# Fitting a helical minibinder to an SRPBCC family protein

Methionine is the signature residue of this site on the target, an SRPBCC family protein. It recurs along a short helical stretch and again in a nearby loop, making a greasy, pliable surface with charged residues at its edges.

Target sequence: MHIETPKRTVNKSSQEVFEFLTKLENFEKLMPENIDKFEVINEDRFLFALKGMPEIVLQRNEQHPNNKIVLGAASDKLPFTLTADIIELGENESEIILSFAGEFNAMMAMMIKSPITKFMGTLSENLDSI

The starting minibinder, 91 residues long: NSEDERIKKEAARELEKLIERGRKFAEKQVKEGREAGKDPKALKYHEAALYDINVANWLHKLNMKLGIKGLEARKWAEAFKKYVEEVEAYN

Backbone model:
Amino acid sequence: MHIETPKRTVNKSSQEVFEFLTKLENFEKLMPENIDKFEVINEDRFLFALKGMPEIVLQRNEQHPNNKIVLGAASDKLPFTLTADIIELGENESEIILSFAGEFNAMMAMMIKSPITKFMGTLSENLDSI
Amino acid sequence: NSEDERIKKEAARELEKLIERGRKFAEKQVKEGREAGKDPKALKYHEAALYDINVANWLHKLNMKLGIKGLEARKWAEAFKKYVEEVEAYN
């Protein structure tokens, strides 16, 4: 399963965007308003929970300066990735696409699609404020 | 509309019953499999089923907050019913 946000343009260089997204604490700034918990566990992992939802731990999987950051679920039981692709449009202008990828059975894929699409959309919209 | 809301409430109630039914069944199978040292494949299957059911419960709660349509909620309940029956028949 693969879900991609619309392109989002920001008035930052690709280096500025990349550096922002490699600081795990900055992901709190992108989270929806209904976030209940956010905690940087260590230099490679952070935890978050939306109100009324279980905790999710994300970890660094890959970083490719200044064009790609991949976070993955820390759990082996529901493996997925969250990817930011950064395309430099000019010295102070970049385009960002967020994507979600994971392998789920048919029942799980059907139930996860709408909420993960909304979550990804909120992360993308909040890029306007970095 | 009032028809969409009725379908949504009915489907959500059905899904919640199925989640509890599947969770109780899978928990029992995991406990008995661990205690009795039974077929490792069956234990692993039921452990995965228990995890998936718990995640499905999370998604159900989130979807209700995000304003799912009644017909979509009905599709989820129907799909989850088939899944629970499959888990129960795995033996």
């Amino acid at each position: 399963m693969h879900i991609e946000t619309p392109k989002r343009t920001v008035n930052k260089s690709s280096q500025e965007v990349f550096e922002f997204l490699t600081k795990l604490e900055n992901f709190e700034k992108l989270m929806p308003e209904n976030i209940d918990k956010f905690e940087v566990i260590n230099e490679d992992r952070f935890l978050f929970a939306l109100k009324g939802m279980p905790e999710i731990v994300l970890q660094r999987n890959e970083q490719h300066p200044n064009n790609k950051i991949v976070l993955g679920a820390a759990s082996d039981k529901l493996p997925f990735t969250l990817t930011a692709d950064i395309i430099e449009l000019g010295e102070n202008e970049s385009e960002i696409i967020l994507s979600f990828a994971g392998e789920f059975n048919a029942m799980m894929a059907m139930m996860i699609k709408s909420p993960i699409t909304k979550f990804m959309g909120t992360l993308s919209e909040n890029l306007d404020s970095i | 509309n009032s028809e969409d809301e009725r379908i949504k409430k009915e489907a959500a109630r059905e899904l919640e019953k199925l989640i509890e039914r599947g969770r109780k069944f899978a928990e029992k199978q995991v406990k008995e499999g661990r205690e009795a040292g039974k077929d490792p494949k069956a234990l692993k299957y039921h452990e995965a089923a228990l995890y998936d059911i718990n995640v499905a419960n999370w998604l159900h709660k989130l979807n209700m907050k995000l304003g799912i349509k009644g017909l979509e909620a009905r599709k989820w309940a129907e799909a989850f019913k088939k899944y629970v029956e499959e888990v129960e028949a795995y033996n």

Every structure and outcome here was computed rather than measured, so treat the effects on binding as informed guesses. The binder initially faced the target with its second and third helices. Each step made one or more swaps in the best binder so far, which I call the reference, and was judged against it.

## Step 1: Trp76His

For Trp76His, the predicted binding verdict was strongly favorable. On binder helix 3, Trp76 had rested against target Met110 and Met111 and hydrogen-bonded to the Met110 backbone. Histidine did the same, so the contacts don't explain the large gain. Possibly the smaller ring offered its hydrogen bond with less crowding. This variant became the reference.

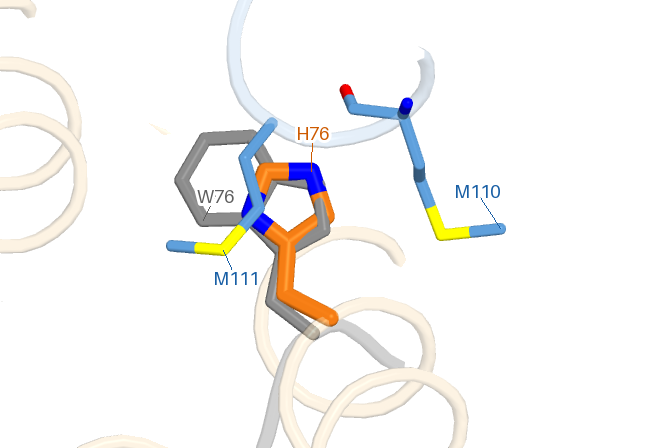
Trp76His, with the old side chain in gray, the new one in orange, and target Met110 and Met111 in blue. Dashes in these pictures mark polar contacts in a single prediction; the description keeps to bonds found in a majority of the models.

## Step 2: Leu66Phe + Lys75His

According to the prediction, the Leu66Phe + Lys75His variant bound worse than the reference. On binder helix 2, Phe66 met target Pro115 and Lys118 just as leucine had. On helix 3, His75 only grazed target Met110, like the lysine before it. The contacts offered no clear cause, and neither swap could be blamed alone. Both were dropped.

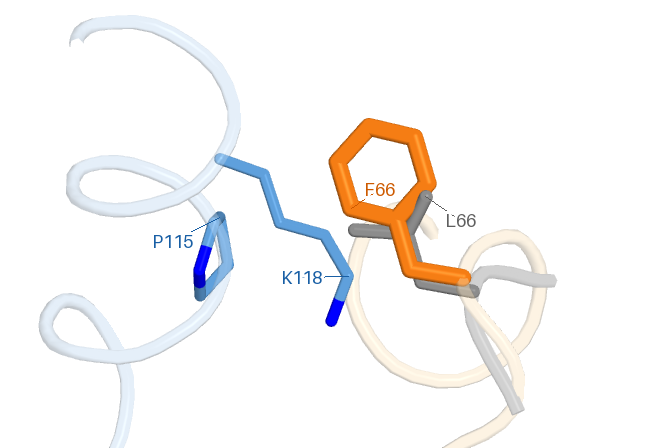
Leu66Phe beside target Pro115 and Lys118.

## Step 3: Glu72Leu

In the Glu72Leu variant, the binder's modeled hold on the target was about the same. This helix 3 position traded a glancing touch on target Met110 for one on Ser114. It probably lay too far out for a hydrophobic side chain to bury much surface. Glu72 stayed.

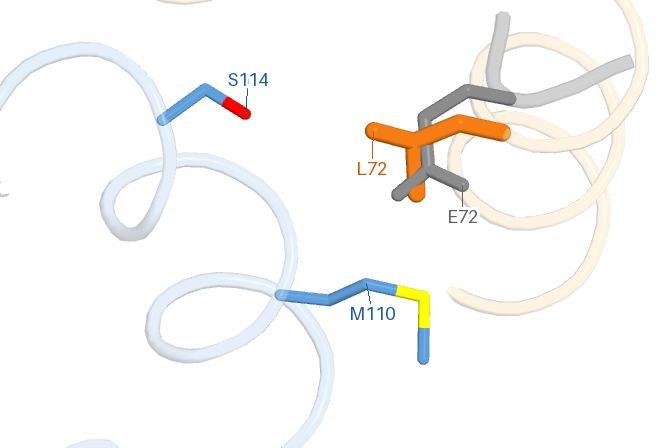
Glu72Leu with target Met110 and Ser114.

## Step 4: Tyr83Ile

The short version for Tyr83Ile: much worse predicted binding. Both side chains reached target Met107 from binder helix 3, but a short, branched isoleucine presumably could not replace the broad aromatic face that methionine likes to lie against. A new hydrogen bond from binder Lys65 to the backbone of target Lys51 did not make up the loss. Tyr83 was kept.

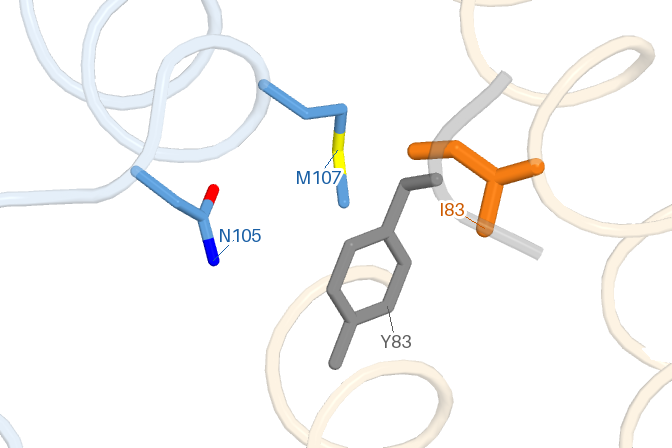
Tyr83Ile near target Asn105 and Met107.

## Step 5: Ala48Asp + Asp52Leu

The modeled complex suggested that Ala48Asp + Asp52Leu tightened binding. Both positions lay on binder helix 2. Ala48 had made no lasting contact, whereas Asp48 formed a salt bridge with target Lys77, although it also sat near the like charge of target Asp76. Position 52 stayed against target Met108, now offering that nonpolar side chain a hydrocarbon in place of a carboxylate.

Elsewhere, binder Lys44 paired with target Asp76, and binder Trp58 left target Pro54 for Leu50 and a hydrogen bond to the Lys51 backbone. Binder Ala56 and Leu62 lost touch with target Met107 and Met53, respectively. This step alone could not divide the credit, and both swaps entered the reference.

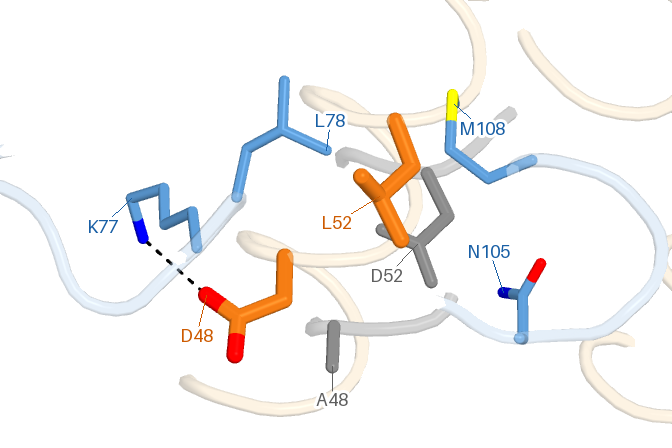
Ala48Asp + Asp52Leu with target Lys77, Leu78, Asn105 and Met108.

## Step 6: Asn63Met

With Asn63Met, the binder's computed affinity fell. Asn63, on helix 2, had hydrogen-bonded to the backbone of target Met111 while touching Pro115. Methionine reached target Ser114 and Pro115 but could not make that bond, which was the likely cost. Binder Leu66 also slipped off target Pro115, and binder Ala79 off target Met107. The swap was discarded.

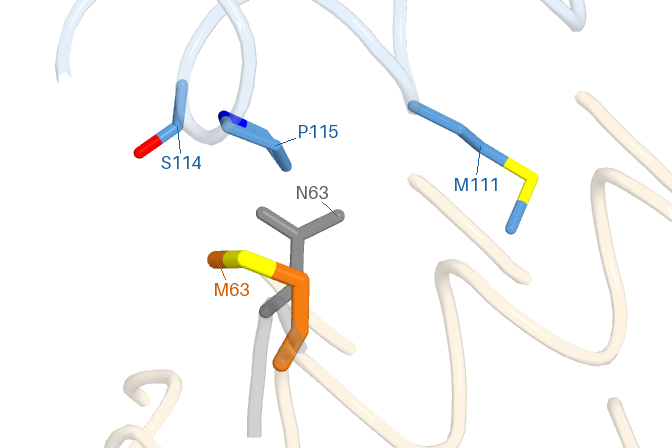
Asn63Met among target Met111, Ser114 and Pro115.

## Step 7: Phe80Tyr

For Phe80Tyr, the predicted verdict was neutral. Either ring on binder helix 3 lay against target Met107, and the added hydroxyl found no partner on the target. Binder Ala56 regained contact with Met107 to no evident benefit, so the reference kept Phe80.

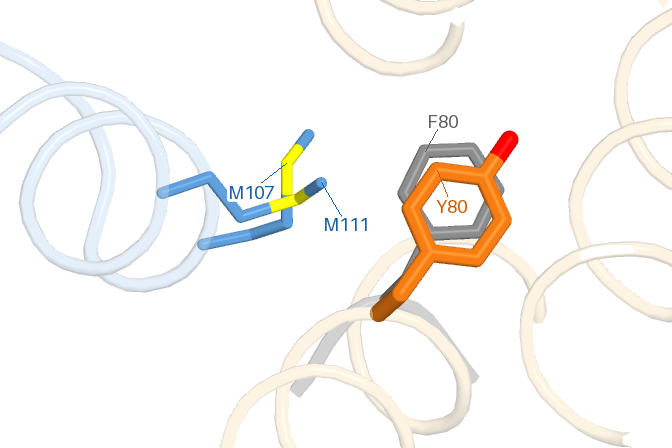
Phe80Tyr beside target Met107 and Met111.

## Step 8: His76Tyr

The His76Tyr variant was predicted to bind worse than the reference. Tyrosine still covered target Met110 and Met111 but lost the hydrogen bond to the Met110 backbone. That bond could not be the whole story, since tryptophan had made it too. Histidine's advantage may have come from combining a compact ring with a well-placed donor. His76 remained.

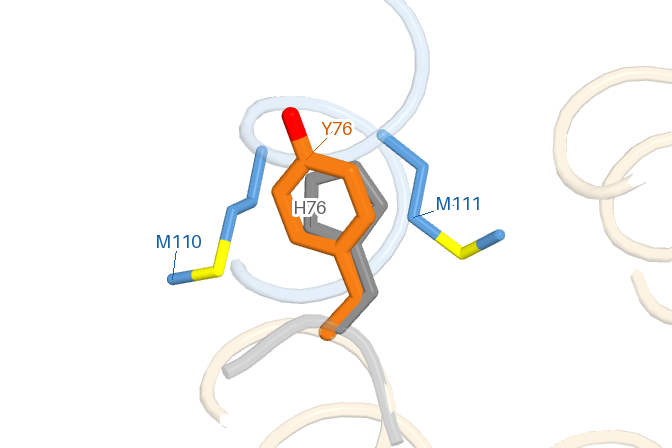
His76Tyr with target Met110 and Met111.

## Step 9: Leu66Tyr + Lys75Ile

In the Leu66Tyr + Lys75Ile variant, the expected hold on the target was essentially unchanged. Binder Tyr66 kept leucine's contacts with target Pro115 and Lys118, while binder Ile75 settled against target Met110, which lysine had only brushed. Unless the swaps offset each other, an aromatic ring at 66 was tolerable, so bulk alone seems a poor explanation for step 2. Neither swap was carried forward.

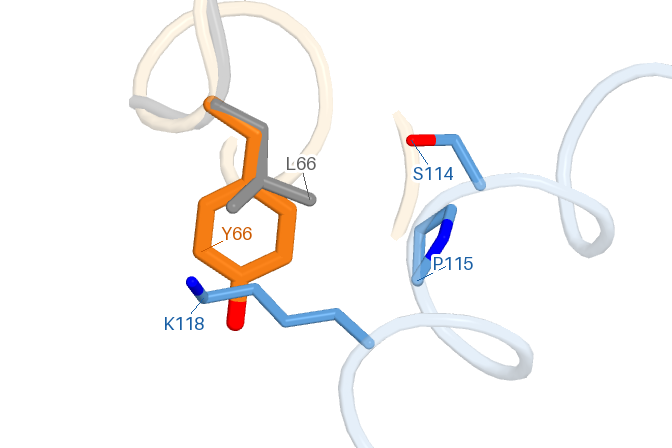
Leu66Tyr near target Ser114, Pro115 and Lys118.

## Step 10: Tyr83Leu

In brief, Tyr83Leu meant worse predicted binding. Leucine still touched target Met107, while binder Leu59 lost contact with target Met108. The penalty was milder than isoleucine's, though against a different reference. Both aliphatic replacements fell short, suggesting that tyrosine's ring or reach mattered more than simple greasiness. Tyr83 stayed.

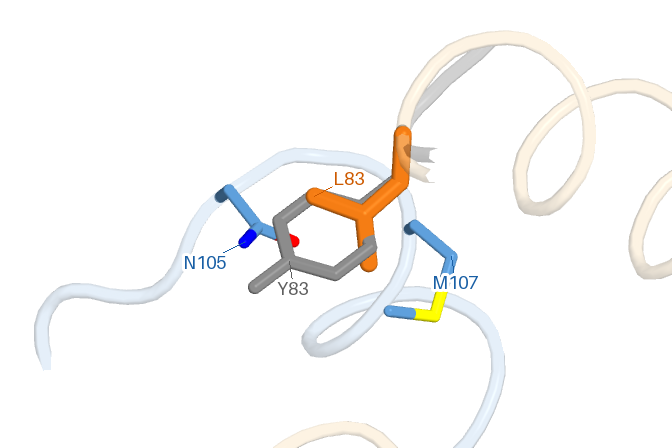
Tyr83Leu beside target Asn105 and Met107.

## Step 11: Arg23Lys

The model suggested that Arg23Lys left binding about where it was. Neither side chain engaged the target from this spot on binder helix 1, and the positive charge was conserved. The reference was unchanged.

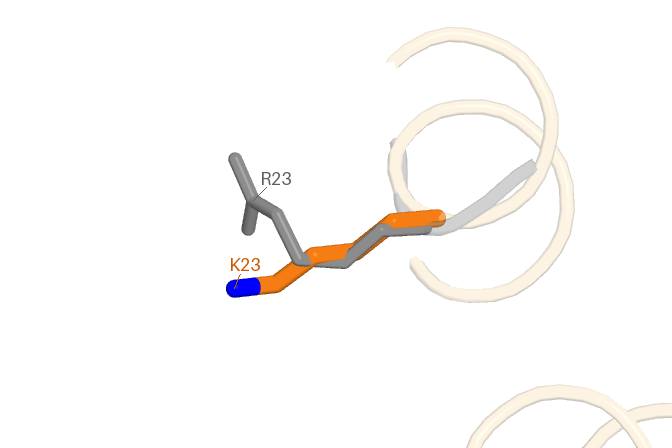
Arg23Lys, with no target residue close enough to be drawn.

## Step 12: Leu66Asp

After Leu66Asp, predicted affinity held steady. Aspartate gave up leucine's contact with target Pro115 but stayed against Lys118 and formed a salt bridge with it. Ion pairs at the edge of an interface often gain little because water competes for both charges, which may have applied here. The swap was not adopted.

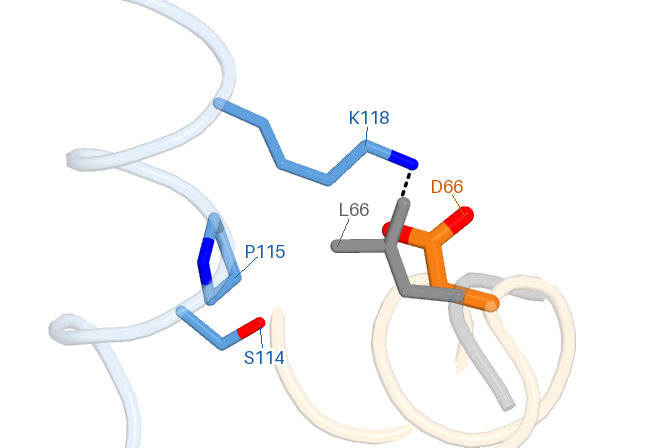
Leu66Asp with target Ser114, Pro115 and Lys118.

## Step 13: Leu66Gly

Looking at Leu66Gly, the computed verdict was neutral. Removing the side chain erased its contacts with target Pro115 and Lys118 at no apparent cost. Binder position 66 therefore seemed to contribute little, a reminder that a residue can touch the target without doing much to hold it. Leu66 stayed in the reference.

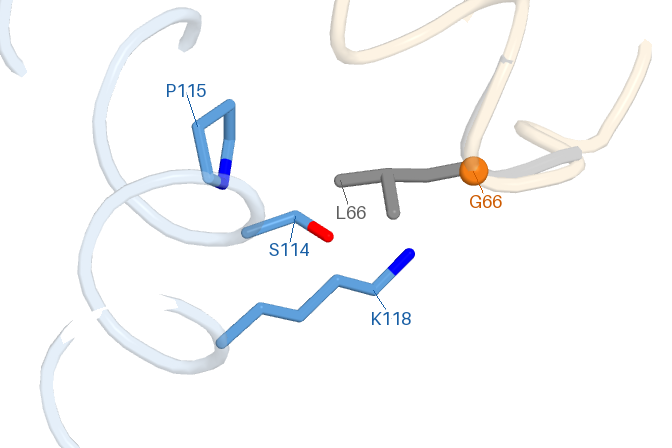
Leu66Gly near target Ser114, Pro115 and Lys118.

## Step 14: Leu59Ala

According to the prediction, the Leu59Ala variant bound better than the reference. From binder helix 2, Leu59 had touched target Met108, Met111, Ile112 and Pro115, whereas alanine reached only Met111 and Ile112. Meanwhile, binder Leu15 on helix 1 met target Met111, and binder Tyr51 gained contact with target Leu78 and a hydrogen bond to the Glu55 backbone.

There were losses too: binder Asp48's salt bridge to target Lys77, binder Trp58's bond to the target Lys51 backbone, and binder Leu66's contact with target Pro115. My reading is that leucine had propped the surfaces apart, and trimming it let them settle together. Ala59 joined the reference.

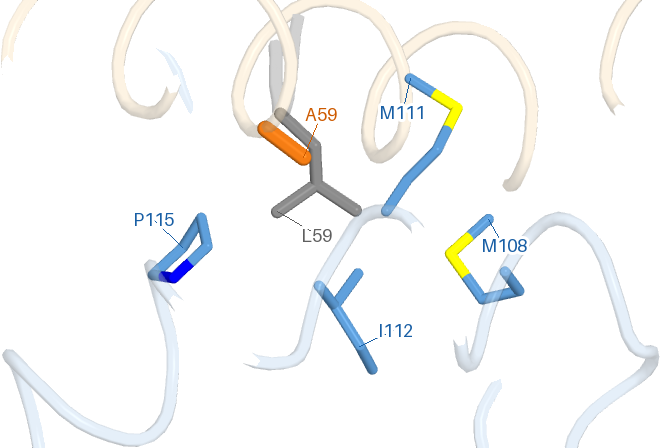
Leu59Ala among target Met108, Met111, Ile112 and Pro115.

## Step 15: Phe80Leu

In the Phe80Leu variant, the modeled grip was about the same. Leucine kept the contact with target Met107 but not the one with Met111. Binder His76 recovered its hydrogen bond to the target Met110 backbone, which had lapsed in the reference. Unlike position 83, this one appeared not to need a ring. Phe80 was retained.

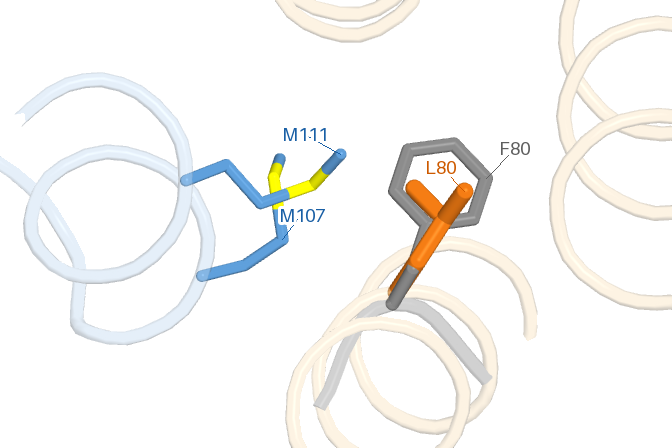
Phe80Leu with target Met107 and Met111.

## Step 16: Lys61Arg

The short version for Lys61Arg: no real change in predicted binding. Although it lay on binder helix 2, this position made no persistent target contact with either basic side chain. The reference kept Lys61.

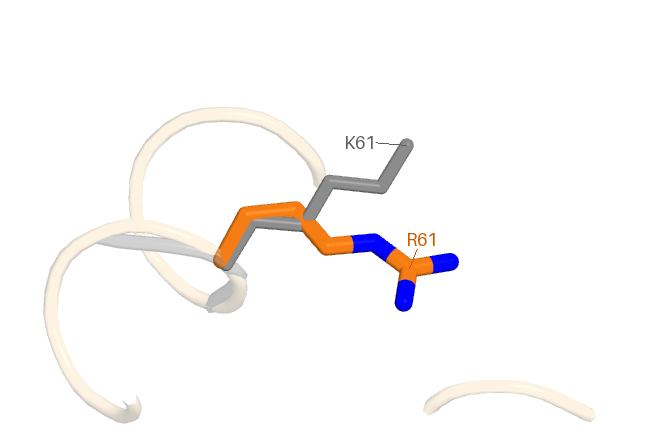
Lys61Arg, with no target residue near enough to show.

## Step 17: Leu52Asp

The modeled complex suggested that Leu52Asp loosened binding. This swap undid half of step 5, returning a carboxylate to the side of target Met108. Binder Asp48 exchanged its close packing against target Lys77 for a salt bridge, which did not rescue the variant. With position 52 isolated, leucine looked useful in its own right, probably because covering a charge with methionine is costly. Leu52 stayed.

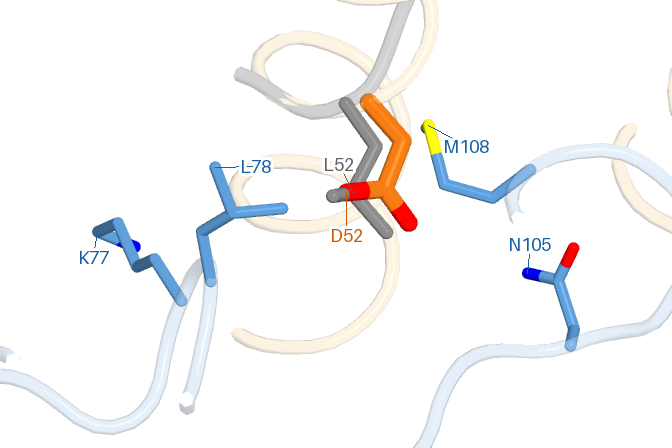
Leu52Asp with target Lys77, Leu78, Asn105 and Met108.

## What this target wants from a binder

The best design overall came from step 14 and carried Ala48Asp + Asp52Leu + Leu59Ala + Trp76His. It ranked far above the start, and its interface was predicted with confidence.

Final sequence: NSEDERIKKEAARELEKLIERGRKFAEKQVKEGREAGKDPKALKYHEDALYLINVANWAHKLNMKLGIKGLEARKHAEAFKKYVEEVEAYN

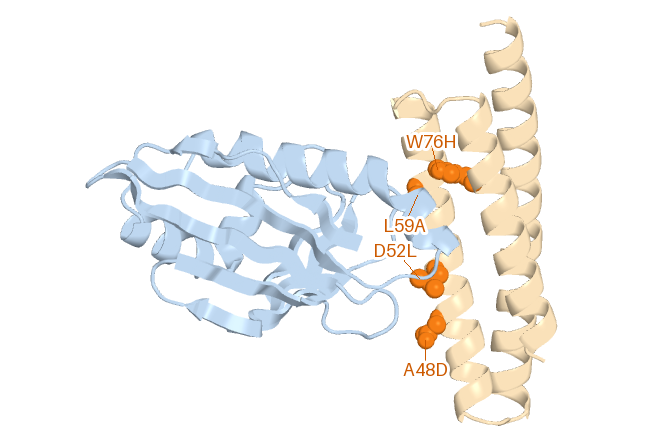
The whole final complex, with the target in pale blue, the binder in pale orange, and side chains that differ from the start as orange spheres.

The predictions favored a mostly nonpolar face sized to fit the target's methionines. On binder helix 2, that meant leucine at 52 against target Met108, a small alanine at 59 against Met111 and Ile112, and asparagine at 63 to bond with the Met111 backbone. Binder Tyr51, Val55 and Trp58 covered the neighboring target loops but were never varied, and Asp48 was never tested alone.

On binder helix 3, the predictions favored compact histidine at 76 over target Met110 and Met111, and tyrosine at 83 against Met107. Position 80 accepted phenylalanine, tyrosine or leucine. Single swaps at binder positions 23, 61, 66 and 72 made little difference.

The choices the predictions argued against were aspartate at 52, leucine's bulk at 59, methionine at 63, larger rings at 76, aliphatic side chains at 83, and the pairing of Phe66 with His75.